Interviewer: The target is the DNA-binding protein H-NS-like C-terminal domain-containing protein.

Target sequence: MKPDISELSVEDLKRLQAEAEALIASKKDQAIEDAYNQIIAIADAIGFSVEELLEVGEQKRKKTTRKAVEPRYRNKSNAEETWTGRGKQPRWLVAELEKGAKLEDFLI

Starting minibinder: SEEEEARELIRKIIQLLYQLLIILREEQKSLRKEIEQLEKFPVKSGEQREKKEAHKEALEAKLEENQEMIEAVTEVIIELIKMLQ

Designer: Every structure and binding outcome discussed here is a computed prediction, not a measurement.

Interviewer: What do the binder edits I23K and M83F do?

Designer: Predicted affinity decreases, so the starting design remains our reference, the best so far. Its Ile23, in helix 1, rests against target Lys28, and its Met83, in helix 2, against target Ile5 and Leu8. The mutant cannot be placed reliably. Repulsion between lysines or crowding by the rigid phenylalanine could be responsible.

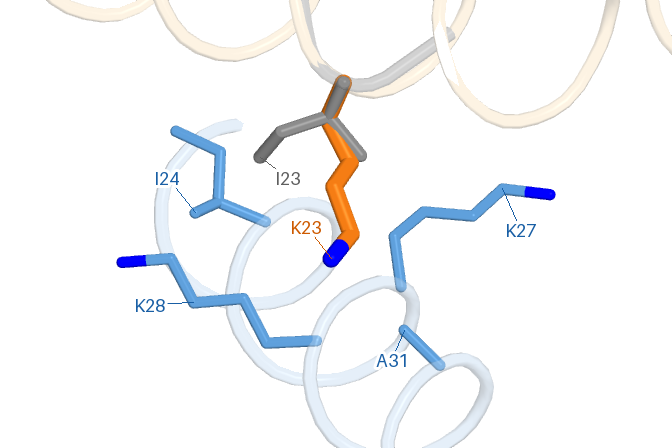
I23K overlaid on the earlier pose near target Ile24, Lys27 and Lys28, with the old side chain gray, the new orange and the target's residues blue. Here and below, any dashes link polar atoms that lie close in one sampled model; the text counts only contacts that most of the models share.

Interviewer: And L9V with K12L, in helix 1?

Designer: This pair lowers predicted affinity and is dropped. Binder Leu9 lies against target Leu13 and Lys14, while binder Lys12 only grazes target Gln17. Valine may be too short to fill the leucine's space, though the mutant's placement is uncertain.

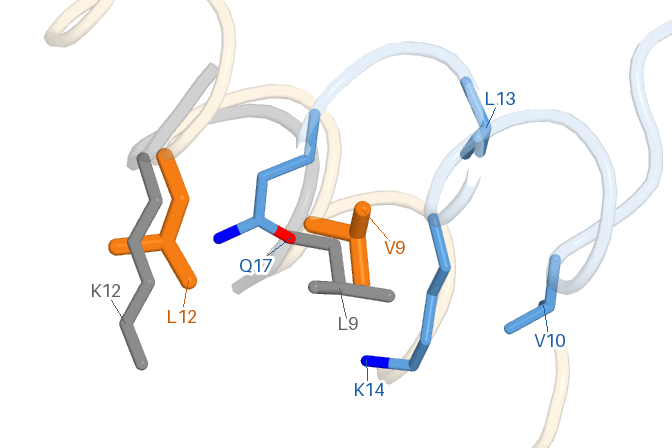
L9V and K12L beside target Val10, Leu13, Lys14 and Gln17.

Interviewer: What about L31Y and E34Y, further along that helix?

Designer: Predicted affinity increases greatly, making this the reference. Neither original residue holds a steady contact. Now binder Tyr31 packs against target Asp34 and hydrogen-bonds to it, while binder Tyr34 lies over target Asp34 and Gln38, with a backbone hydrogen bond to the latter. Binder Gln37 also gains a hydrogen bond to target Gln38. Tyrosine probably suits this polar patch by combining a broad ring with a hydroxyl, and removing the glutamate may ease repulsion from target Asp34.

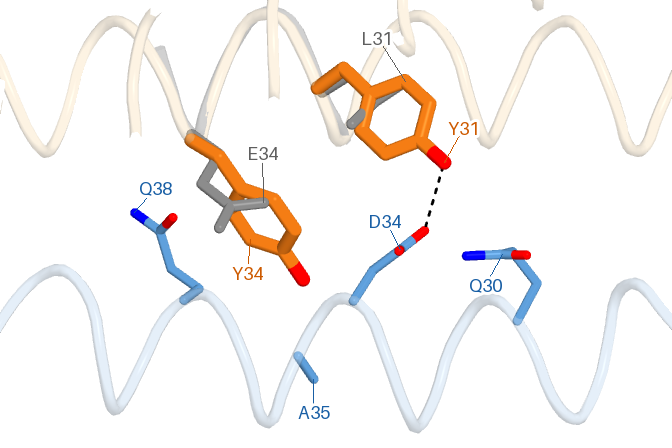
L31Y and E34Y with target Gln30, Asp34, Ala35 and Gln38, the old binder overlaid on the new pose.

Interviewer: How does Y31G with K62H fare?

Designer: Predicted affinity decreases sharply, and the reference stays. Binder Tyr31 and Lys62 both engage target Asp34, the lysine through a salt bridge from helix 2. No dependable arrangement emerges for the mutant. Glycine removes the ring and can loosen a helix, while histidine is shorter than lysine and mostly uncharged.

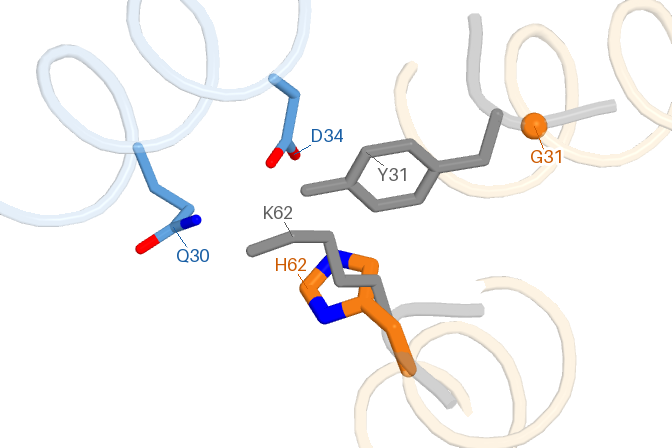
Y31G and K62H near target Gln30 and Asp34.

Interviewer: And Q37E with K62I?

Designer: There is a large decrease in predicted affinity, so neither is kept. The edits replace the binder's hydrogen-bonding glutamine at target Gln38 and its salt-bridging lysine at target Asp34. How the mutant would sit is unclear, but making the binder more negative near that aspartate may be unfavorable.

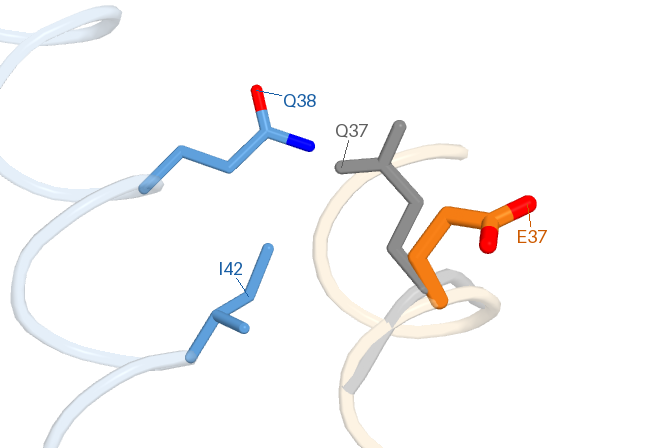
Q37E beside target Gln38 and Ile42.

Interviewer: What happens with Y34Q and E39Q, both in helix 1?

Designer: Predicted affinity falls steeply, leaving the reference in place. Binder Gln34 still touches target Gln38 but lacks the tyrosine's backbone hydrogen bond and its packing against target Asp34. Binder position 39 has no steady contact either way. Other losses include binder Leu38 against target Ile42.

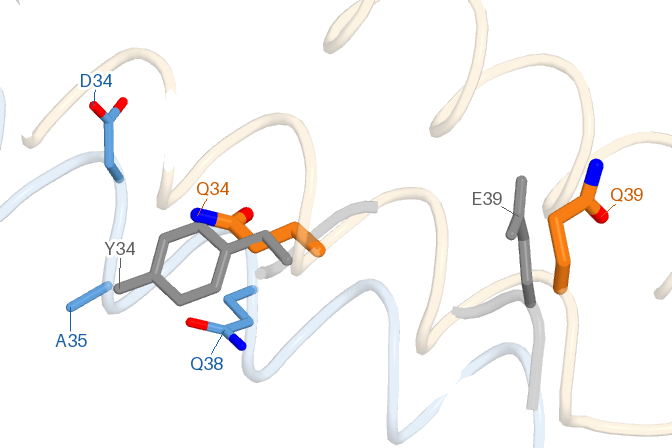
Y34Q and E39Q with target Asp34, Ala35 and Gln38.

Interviewer: Suppose Y34Q comes with N66D, in helix 2?

Designer: Again predicted affinity decreases greatly, and the mutant is set aside. Binder Asn66 has no lasting target contact to lose, whereas binder Tyr34 covers target Asp34 and Gln38. The new complex is too uncertain for its contacts to be read.

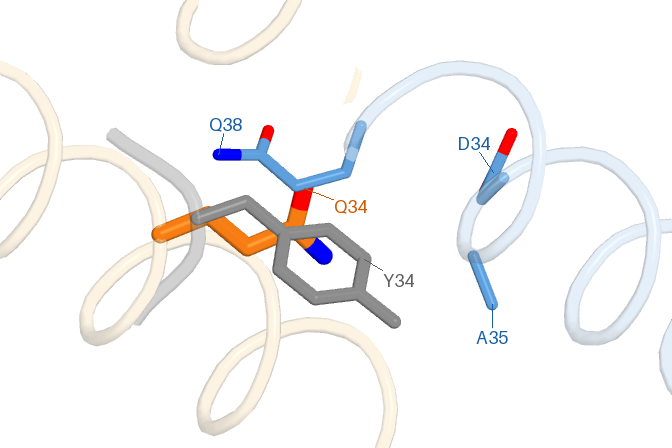
Y34Q near target Asp34, Ala35 and Gln38.

Interviewer: And Y34Q with A72S, also in helix 2?

Designer: Predicted affinity is far lower, so the reference holds. Binder Ser72 hydrogen-bonds to the backbone of target Met1, which the alanine only brushes. But binder Gln34 keeps just its packing against target Gln38, and binder Tyr31 and Leu38 lose packing too. Y34Q is never tested alone, yet large losses with three different partners suggest that the ring supports this whole region.

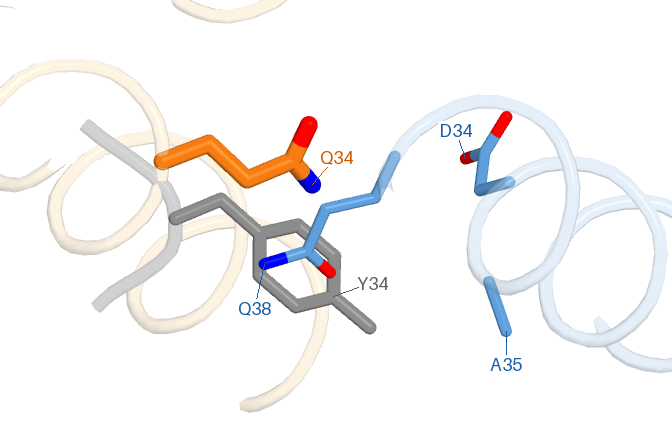
Y34Q alongside target Asp34, Ala35 and Gln38.

Interviewer: What do L16Y and E75V give?

Designer: They bring a steep decrease in predicted affinity and are discarded. Binder Leu16, in helix 1, fits against target Ala20, Glu21 and Ile24. Tyrosine trades target Ala20 for Gln17 and hydrogen-bonds to target Glu21. In helix 2, binder Val75 loses the glutamate's faint touch on target Lys2. Binder Leu38 and Met69 also lose contacts, so the larger ring may shift how the helices sit.

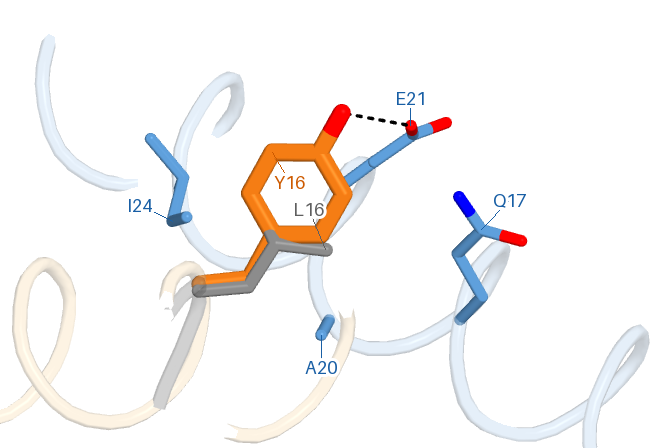
L16Y among target Gln17, Ala20, Glu21 and Ile24.

Interviewer: How about F41L, in the loop, with K62L?

Designer: Predicted affinity is about unchanged, and the reference stays. Binder Leu41 covers target Ile42 and Ile46 as the phenylalanine does. Binder Leu62 gives up the salt bridge to target Asp34, while binder Lys51 gains one to target Asp44. The original bridge therefore seems replaceable, and its loss alone is unlikely to explain the earlier mutants carrying K62H and K62I.

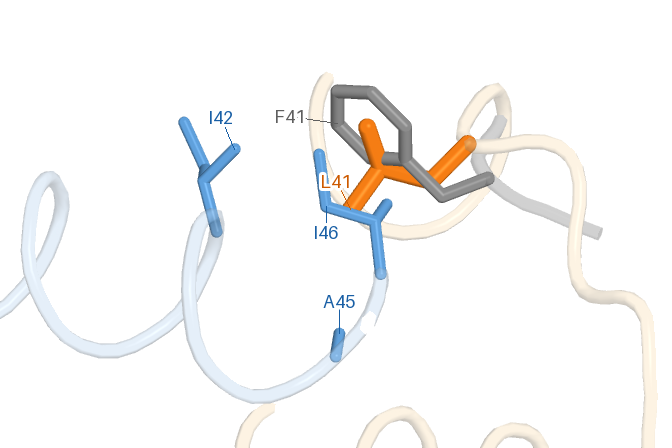
F41L beside target Ile42, Ala45 and Ile46.

Interviewer: And F41L with E27N, in helix 1?

Designer: Predicted affinity increases, and both edits join the reference. Binder Glu27 forms a salt bridge with target Lys27 but also lies near the negatively charged target Asp34. Neutral asparagine instead hydrogen-bonds to that lysine's backbone, plausibly relieving repulsion. Binder Leu41 keeps the loop's contacts, and binder Leu20, Ile23 and Tyr34 gain packing against target Lys27, Lys28 and Ala35, respectively. The gain belongs to the pair, since E27N is not isolated.

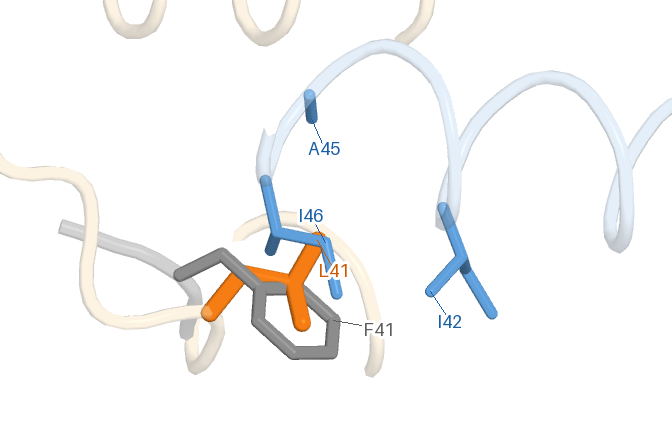
F41L with target Ile42, Ala45 and Ile46.

Interviewer: What follows from I10K in helix 1 and E79Q in helix 2?

Designer: Predicted affinity holds roughly level, and neither is adopted. Binder Lys10 touches target Leu13 as the isoleucine does, presumably through its hydrocarbon stem. Binder Gln79 stays against target Ile5 and adds a hydrogen bond to the backbone of target Pro3, while binder Met83 loses target Leu8.

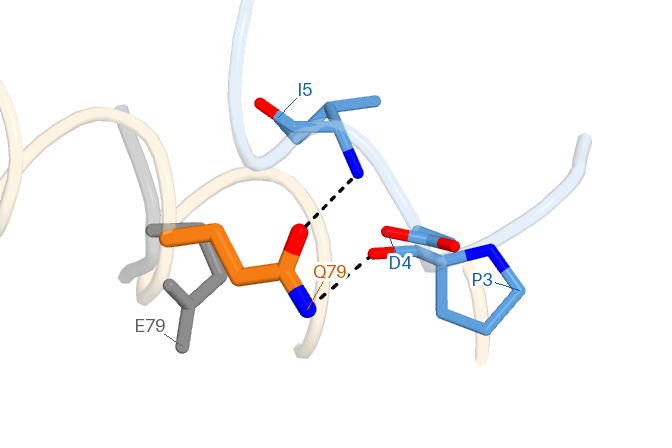
E79Q near target Pro3, Asp4 and Ile5.

Interviewer: And E79Q with L59Y, in the same helix?

Designer: Here predicted affinity decreases, so the reference stands. Binder Leu59 hardly reaches target Gln38, whereas tyrosine packs against it and target Asp34, hydrogen-bonding to the aspartate. Binder Gln79 retains target Ile5. However, binder Tyr34 exchanges target Asp34 and Ala35 for Ile42. The added ring may compete for an occupied patch, outweighing new contacts around the binder's loop.

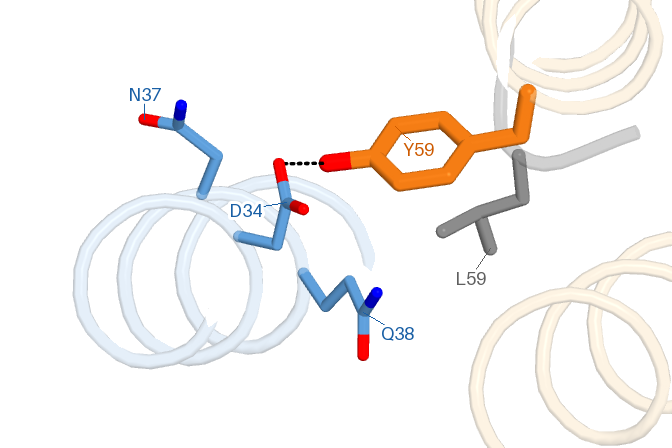
L59Y beside target Asp34, Asn37 and Gln38.

Interviewer: What about I23V with H55Y?

Designer: Predicted affinity scarcely moves, and the reference is retained. Binder Val23 keeps target Lys27 and Lys28 but loses target Ile24. In helix 2, binder Tyr55 preserves the histidine's contact with target Ala41 and hydrogen bond to target Asp44, adding packing there. Some packing disappears elsewhere, so gains and losses may cancel.

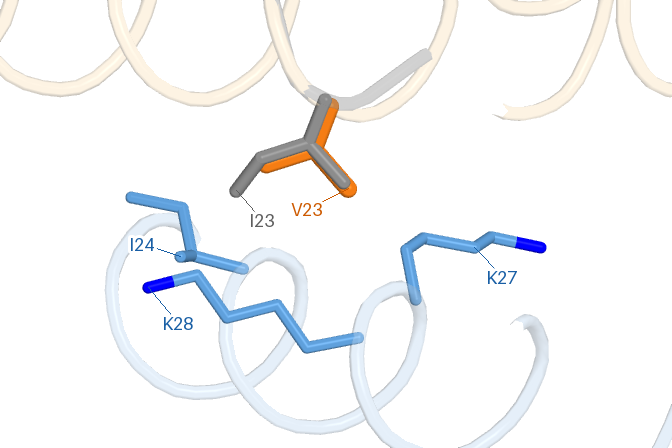
I23V with target Ile24, Lys27 and Lys28.

Interviewer: How do E26Q and M83Q compare?

Designer: They leave predicted affinity much the same and are not carried forward. Binder position 26, in helix 1, has no stable partner before or after. Binder Gln83 swaps the methionine's packing against target Ile5 and Leu8 for a hydrogen bond to that isoleucine's backbone, apparently an even trade.

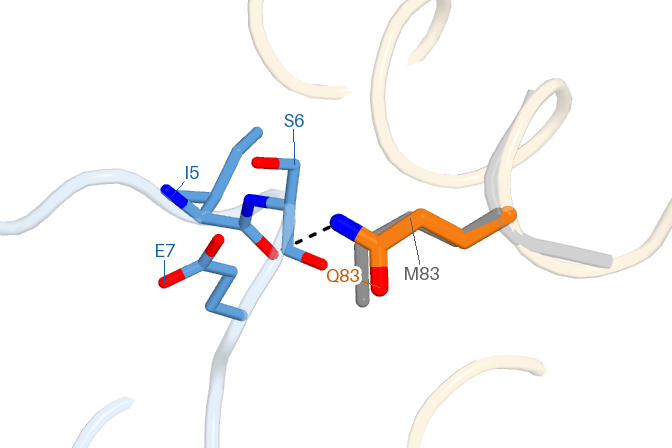
M83Q near target Ile5, Ser6 and Glu7, the old binder overlaid on the new pose.

Interviewer: And E5I, in helix 1, with L41F?

Designer: There is no clear change in predicted affinity, so the reference remains. Binder Ile5 keeps the glutamate's contact with target Val10 but loses the salt bridge to target Lys14. Binder Phe41 covers target Ile42 and Ile46 as leucine does, suggesting that either hydrophobic side chain serves.

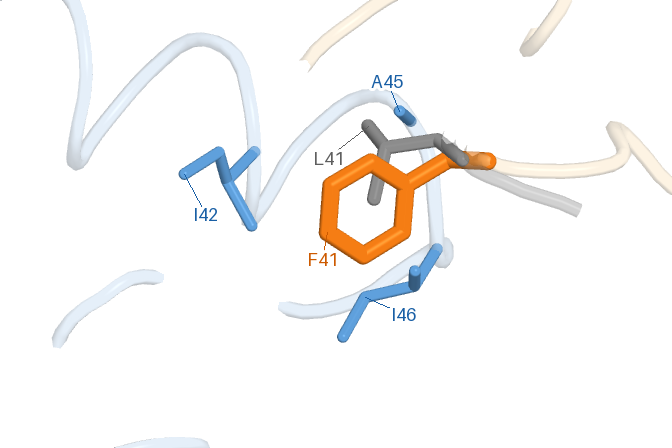
L41F beside target Ile42, Ala45 and Ile46.

Interviewer: Which design is best overall?

Designer: The one carrying E27N, L31Y, E34Y and F41L, whose predicted affinity is far above that of the start.

Final sequence: SEEEEARELIRKIIQLLYQLLIILRENQKSYRKYIEQLEKLPVKSGEQREKKEAHKEALEAKLEENQEMIEAVTEVIIELIKMLQ

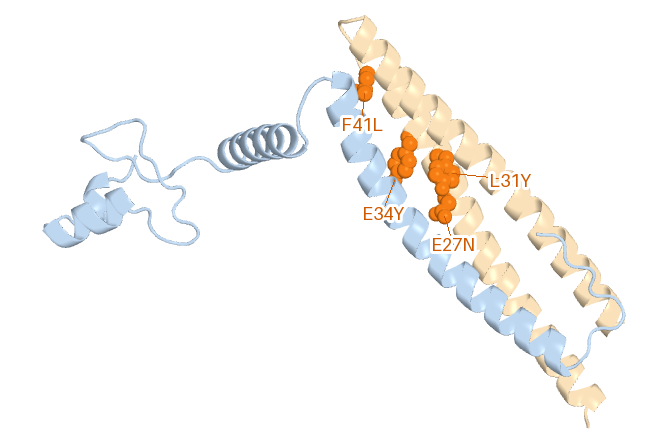
The whole final complex, with the target pale blue, the binder pale orange and side chains that differ from the start as orange spheres.

Interviewer: What does this target want from a binder?

Designer: The predictions favor a hydrophobic stripe, binder Leu9, Ile13, Leu16 and Leu20, along the target helix from Leu13 to Ile24. Beyond it, they favor tyrosines at binder positions 31 and 34 over target Asp34 and Gln38, flanked by neutral hydrogen-bonding residues, binder Asn27 and Gln37. Binder Leu38 and either leucine or phenylalanine at position 41 cover the hydrophobic patch around target Ile42 and Ile46.

They disfavor mutants that remove either tyrosine, add negative charge near that pair, or introduce another tyrosine at binder position 16 or 59. Mutants carrying L9V or I23K with M83F also fare worse, while binder positions 5, 10 and 55 appear more tolerant. Because all edits come in pairs, these preferences are inferences, but an extra hydrogen bond does not reliably raise predicted affinity when existing packing is lost.